Nanobody replacements against an archaeal ribosomal protein domain

The target is a ribosomal protein eL8/eL30/eS12/Gadd45 domain-containing protein from Candidatus Woesearchaeota.

Target sequence: MKKAGAKGIKAEKIKEYLDQRRLVIGTDRTISSLKRGRLEAVFITTNTPERVIKDIRHYAGISNAKVVPLKIPNEEFGIVCKKQYPISVAGVVKA

Starting nanobody, numbered sequentially rather than by an antibody scheme: DVQLQASGGGSVQAGGSLRLSCVASQNGSKIDLYGWYRQVPGSQRERVALIFEGNILYAGSVEGRFTISRDNAKNSIYLQMNNLKPEDSAVYYCRAFDSDEYWGQGTQVTVSS

Every structure and every effect on binding described here is a computed prediction, not a measurement.

1. Does the variant with L33M, N55D and R95P outperform the starting design at binding? Prediction: No, it falls far short, and the starting design remains the current lead. Originally, binder Leu33 and Arg95 rest against target Glu76, Arg95 forming a salt bridge, while binder Asn55 meets target Ile79. The variant cannot be placed reliably on the target. Losing the charge pair or straining the backbone with proline could be responsible, but the three replacements are not separated.

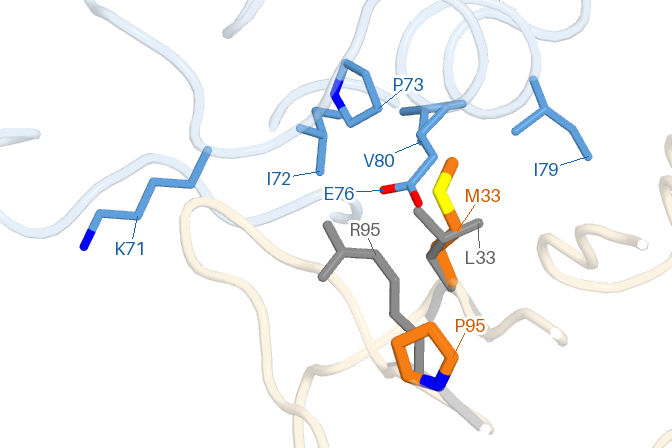
L33M and R95P, overlaid on the earlier pose near target Ile72, Glu76 and Ile79, with old side chains gray, new ones orange and target residues blue. Here and below, any dashes link polar atoms that lie close in one sampled model; some don't hold up in repeat predictions, and the text doesn't count them.

2. Does binding survive L57R intact? Prediction: Yes, it is about the same, and the current lead stays. In the binder's CDR2, Leu57 only grazes target Glu75 and Ile79. The longer arginine lies against target Ile79 and Gln84 and hydrogen-bonds to the backbone of Lys83, yet these added contacts bring no clear advantage.

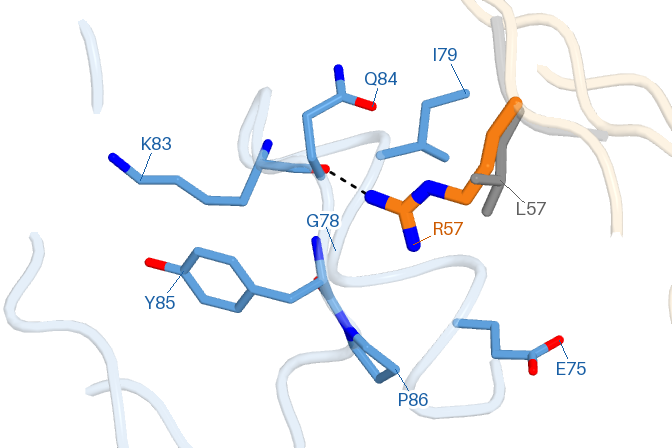
L57R beside target Glu75, Ile79, Lys83 and Gln84.

3. Might S99G make this nanobody a weaker binder? Prediction: Not weaker; stronger, in fact, and it becomes the current lead. In CDR3, Ser99 sits against target Gly8 and Lys10, whereas glycine forms a backbone-to-backbone hydrogen bond with Gly8. Binder Asp98 loses its backbone bond to target Ala11 but gains a salt bridge to Lys7. Binder Asp100 also meets that lysine, and binder Leu50 reaches target Glu75. Glycine's flexibility may let this acidic loop settle against the lysine-rich target loop.

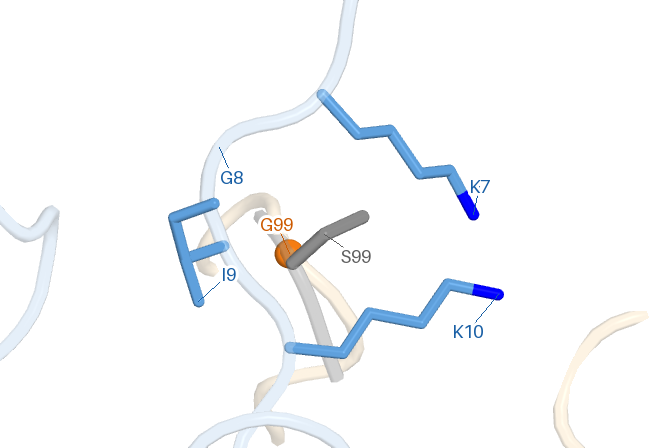
S99G beside target Lys7, Gly8 and Lys10.

4. Does G99R make the nanobody bind better? Prediction: No, it binds far worse, so Gly99 stays. Where glycine bonds to the backbone of target Gly8, arginine leaves no dependable arrangement of the complex. A large side chain probably disrupts the close backbone approach, and its positive charge may also sit badly near target Lys7 and Lys10.

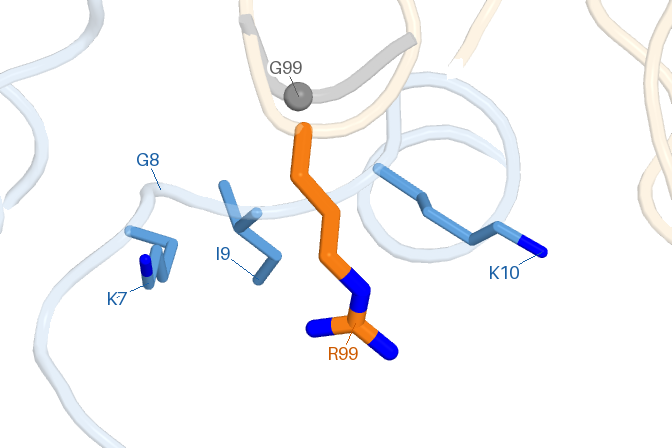
G99R near target Lys7, Gly8 and Lys10.

5. Does the I51P variant outperform the current lead? Prediction: No, it underperforms by a wide margin and is dropped. Ile51 in the binder's CDR2 hardly touches target Ile79, so lost contact does little to explain why the variant has no convincing placement. Proline lacks a backbone NH and may distort the strand that supports neighboring binder residues Leu50 and Phe52.

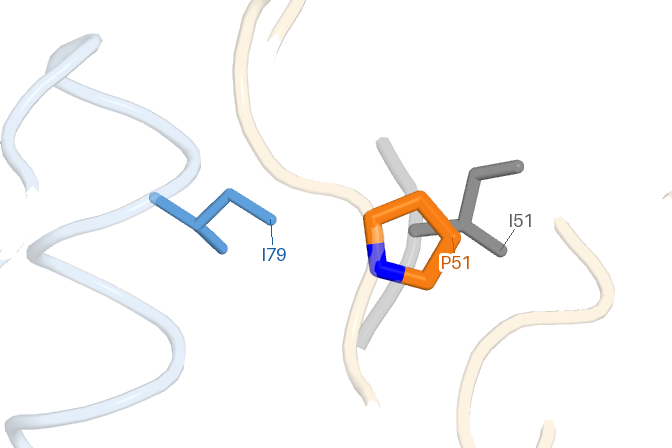
I51P, overlaid on the earlier pose near target Ile79.

6. Does binding survive R95Y intact? Prediction: No, it weakens, and Arg95 is kept. This CDR3 arginine forms a salt bridge with target Glu76, while tyrosine only brushes Ile72 and Glu76. Binder Leu33 and Leu50 also lose their respective contacts with target Glu76 and Glu75. New CDR3 contacts with target Lys7 and Ile72 apparently cannot make up for removing the glutamate's positive partner.

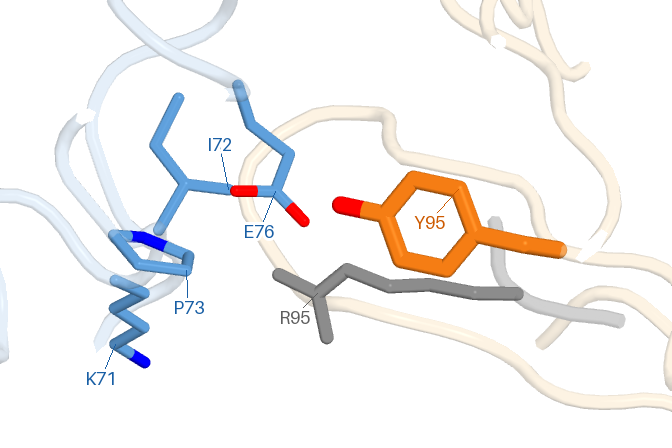
R95Y beside target Ile72 and Glu76.

7. Might G99L make this a weaker binder? Prediction: Yes, much weaker, and the current lead is unchanged. Replacing the glycine that bonds to target Gly8 again leaves the binder's position uncertain. Leucine is uncharged, so bulk or reduced backbone freedom is a likelier common explanation for this step and G99R than charge repulsion.

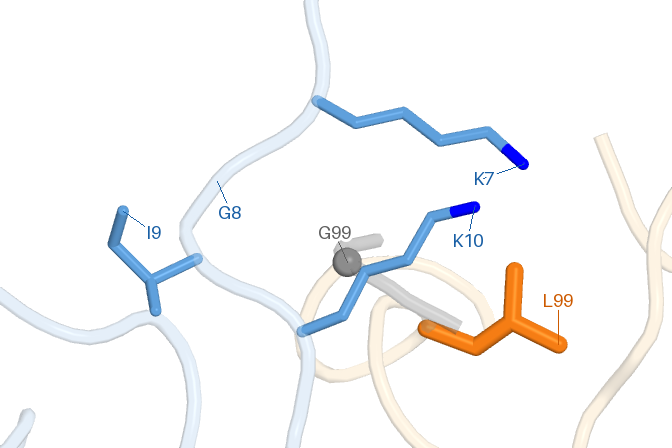
G99L, overlaid on the earlier pose near target Lys7, Gly8 and Lys10.

8. Does I31P make the nanobody bind better? Prediction: Yes, binding goes up, and this variant becomes the current lead. Neither isoleucine nor proline at this CDR1 position keeps a steady hold on the target. The gains come next door: the backbone of binder Lys30 hydrogen-bonds to target Lys10, while binder Asp32 rests on that lysine and bonds to the backbone of target Ala11. Proline may hold the loop in a shape that presents these neighbors well.

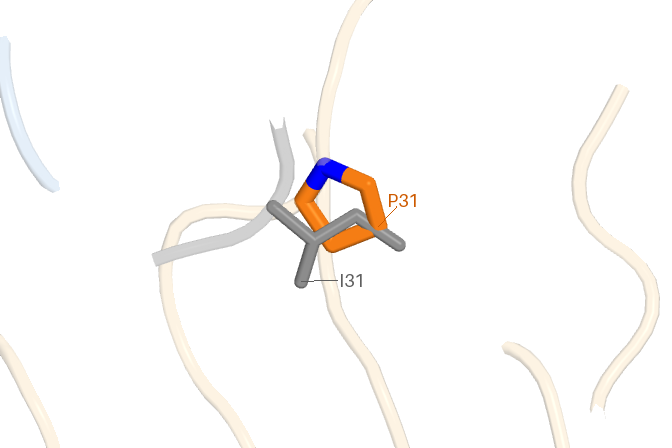
I31P, with no target residue close enough to be drawn.

9. Does the variant with F52A, G99N and D100N outperform the current lead? Prediction: No, it does far worse and is set aside. In the current lead, Phe52 lies among target Ala11, Glu12, Lys15, Ile79 and Val80, binder Gly99 bonds to target Gly8, and binder Asp100 touches target Lys7 and pairs with Lys71. The variant has no reliable bound position. It gives up an aromatic ring, backbone freedom and a negative charge together, so no single loss can be blamed.

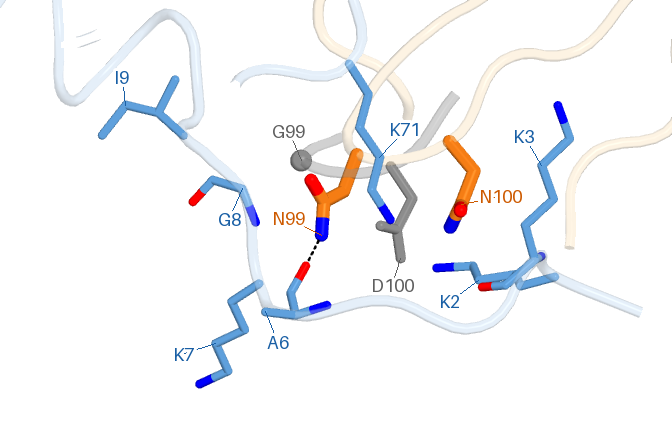
G99N and D100N near target Lys7, Gly8 and Lys71.

10. Does binding survive S29K, L33F and F52H intact? Prediction: No, it weakens sharply, and none is kept. Beforehand, binder Ser29 hydrogen-bonds to target Lys7, binder Leu33 fits against target Ile72, Glu76 and Ile79, and binder Phe52 spans two target helices. Afterward, the model cannot place the binder with confidence. Repulsion between lysines, crowding at position 33 and a more polar ring at position 52 could each contribute.

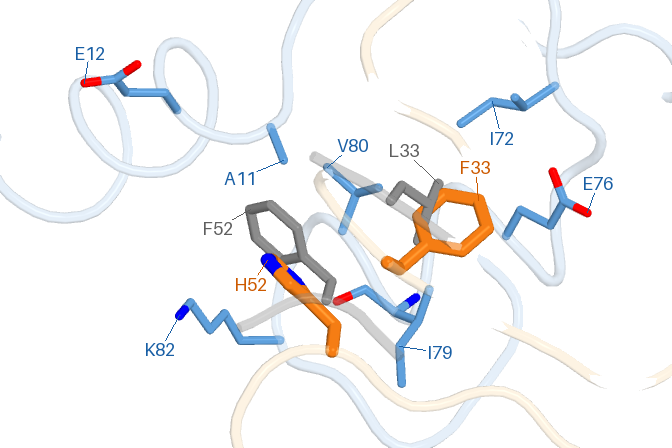
F52H and L33F near target Ala11, Ile72, Glu76, Ile79 and Val80.

11. Might L50I, F52Y and E53Y together make a weaker binder? Prediction: Yes, a far weaker one, so the current lead stands. Within CDR2, position 50 loses target Glu75, position 52 loses target Glu12 and Lys15, and position 53 loses its salt bridge to Lys15. The CDR1 contacts gained in step 8 disappear too. Packing on target Ile79 and Val80 persists, suggesting that this hydrophobic patch needs support from the surrounding contacts.

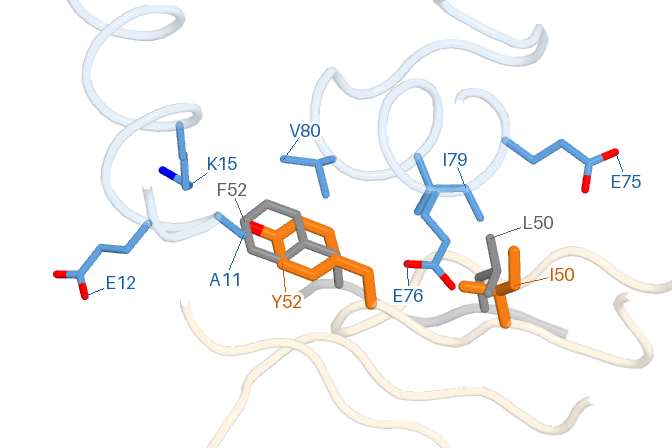
F52Y and L50I beside target Ala11, Lys15, Glu75, Ile79 and Val80.

12. Does L57R make the nanobody bind better now that Pro31 and Gly99 are present? Prediction: No, binding stays about the same, and the replacement is not adopted here. Leucine and arginine both lean on target Ile79, arginine presumably using its hydrocarbon stem. Binder Leu50, Phe52 and Gly99 lose contacts with target Glu75, Glu12 and Gly8, respectively, at no clear cost.

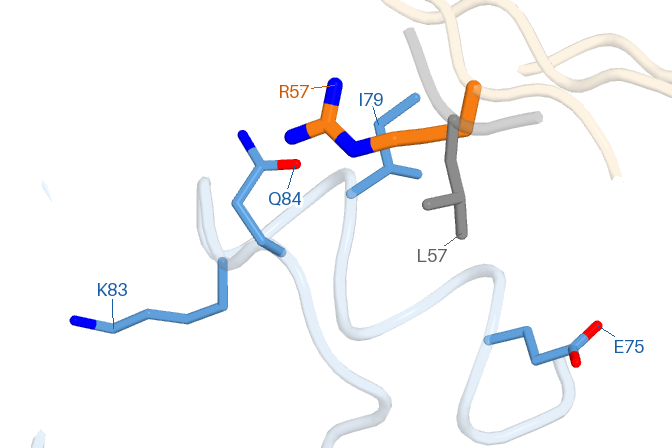
L57R near target Ile79, Lys83 and Gln84.

13. Does the variant with I56T, L57R and E101P outperform the current lead? Prediction: Yes, it does, and all three are carried forward. Binder position 56 trades a faint contact with target Gln84 for one with Ile79. Binder Arg57 keeps target Ile79 and adds Gln84 and a hydrogen bond to the Lys83 backbone. In CDR3, Pro101 settles against target Lys71, which glutamate only skims. These gains appear to outweigh lost contacts with target Glu75, Glu12 and the Lys71 backbone. L57R alone is neutral, so the benefit seems to need at least one of the other replacements.

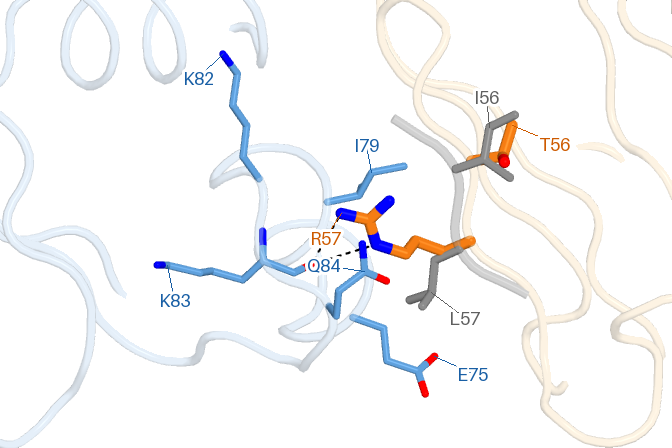
L57R and I56T beside target Ile79, Lys83 and Gln84.

14. Does binding survive E53Y intact? Prediction: Yes, it is essentially unchanged, and the current lead keeps Glu53. Tyrosine gives up the salt bridge to target Lys15 but still lies against that side chain. The charge pair therefore looks dispensable here, and E53Y alone is unlikely to explain step 11.

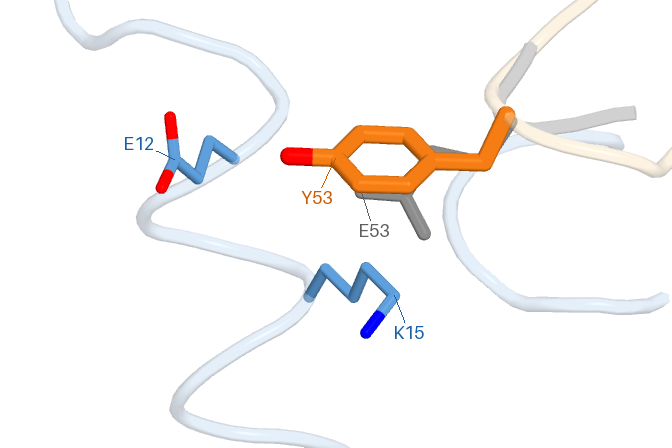
E53Y beside target Glu12 and Lys15.

15. Might R57N make this a weaker binder? Prediction: Not weaker, just equivalent, and Arg57 stays. Asparagine exchanges arginine's packing on target Ile79 and Gln84, and its bond to the Lys83 backbone, for a hydrogen bond to Gln84. This part of the interface seems to accept quite different side chains.

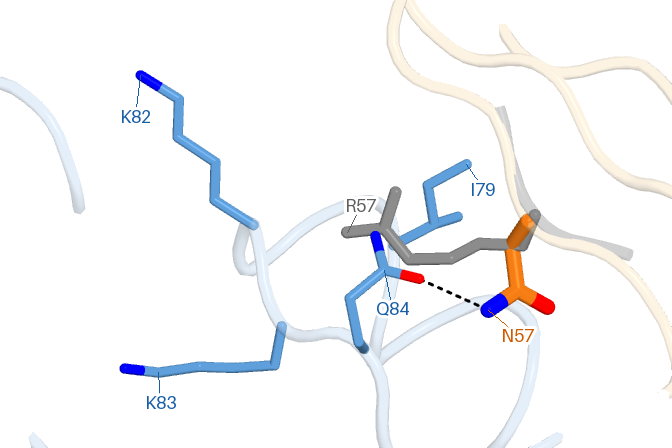
R57N near target Ile79, Lys83 and Gln84.

16. Does D100E make the nanobody bind better? Prediction: No, binding is about level, so Asp100 remains. In CDR3, aspartate forms salt bridges with target Lys7 and Lys71. The longer glutamate touches both but pairs only with Lys71, and binder Tyr102 loses its hydrogen bond to target Lys7. Keeping an acid near these lysines may matter more than its exact reach.

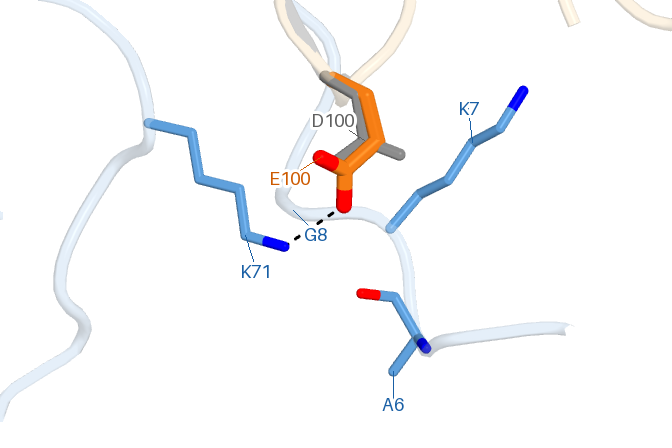
D100E beside target Lys7 and Lys71.

17. Does the F97V variant outperform the current lead? Prediction: No, they perform alike, and Phe97 is retained. Its ring covers target Lys10, Lys71 and Ile72, while valine reaches only Ile72. Nearby contacts rearrange: binder Asp98 gains a salt bridge to target Lys10, and binder Asp100 takes over from Gly99 in bonding to the target Gly8 backbone. Such shifts in CDR3 may offset the reduced packing.

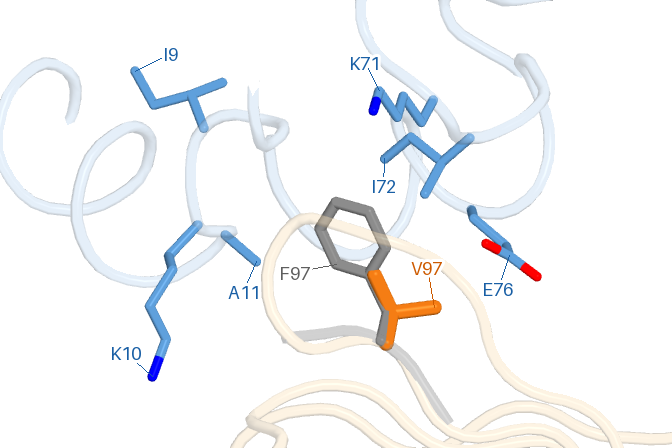
F97V beside target Lys10, Lys71 and Ile72.

18. Does binding survive I51F intact? Prediction: Yes, with no clear change, and the current lead keeps Ile51. Both side chains make only glancing contact with target Ile79. Tolerance of a larger residue supports the idea that proline's effect in step 5 comes from the backbone.

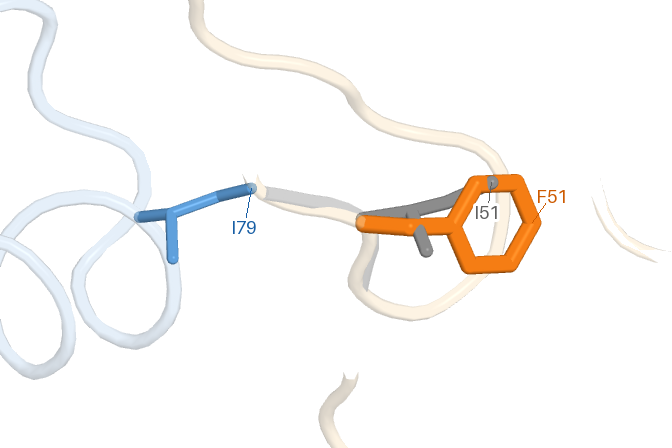
I51F near target Ile79.

The best design overall comes from step 13. It carries I31P, I56T, L57R, S99G and E101P, has a confidently modelled interface, and is predicted to bind far better than the starting nanobody.

Final sequence: DVQLQASGGGSVQAGGSLRLSCVASQNGSKPDLYGWYRQVPGSQRERVALIFEGNTRYAGSVEGRFTISRDNAKNSIYLQMNNLKPEDSAVYYCRAFDGDPYWGQGTQVTVSS

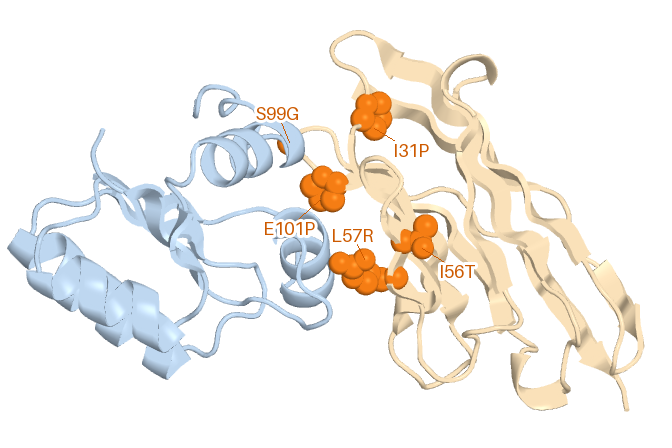
The final complex, with the target pale blue, the binder pale orange and side chains that differ from the start as orange spheres.

What does this target want from a binder? The predictions favor positive and polar partners for target Glu75 and Glu76, supplied by binder Arg47, Arg95 and Tyr37, although only Arg95 is tested. Beside them, hydrophobic binder residues Leu33, Leu50 and Phe52 cover the target helix bearing Glu76, Ile79 and Val80. Every step replacing any of these three fares badly, but always with several replacements at once.

For target Lys7 and Lys71, the predictions favor an acidic CDR3, with Asp98, either aspartate or glutamate at 100, and glycine between them. They also favor proline at binder position 31, probably for loop shape, and Thr56, Arg57 and Pro101 as a set. The binder tolerates Phe51, Tyr53, Asn57 or Val97 individually, without gain. The changes to avoid, on these predictions, are a bulky side chain at binder position 99, proline at 51, and giving up the Arg95 salt bridge to target Glu76.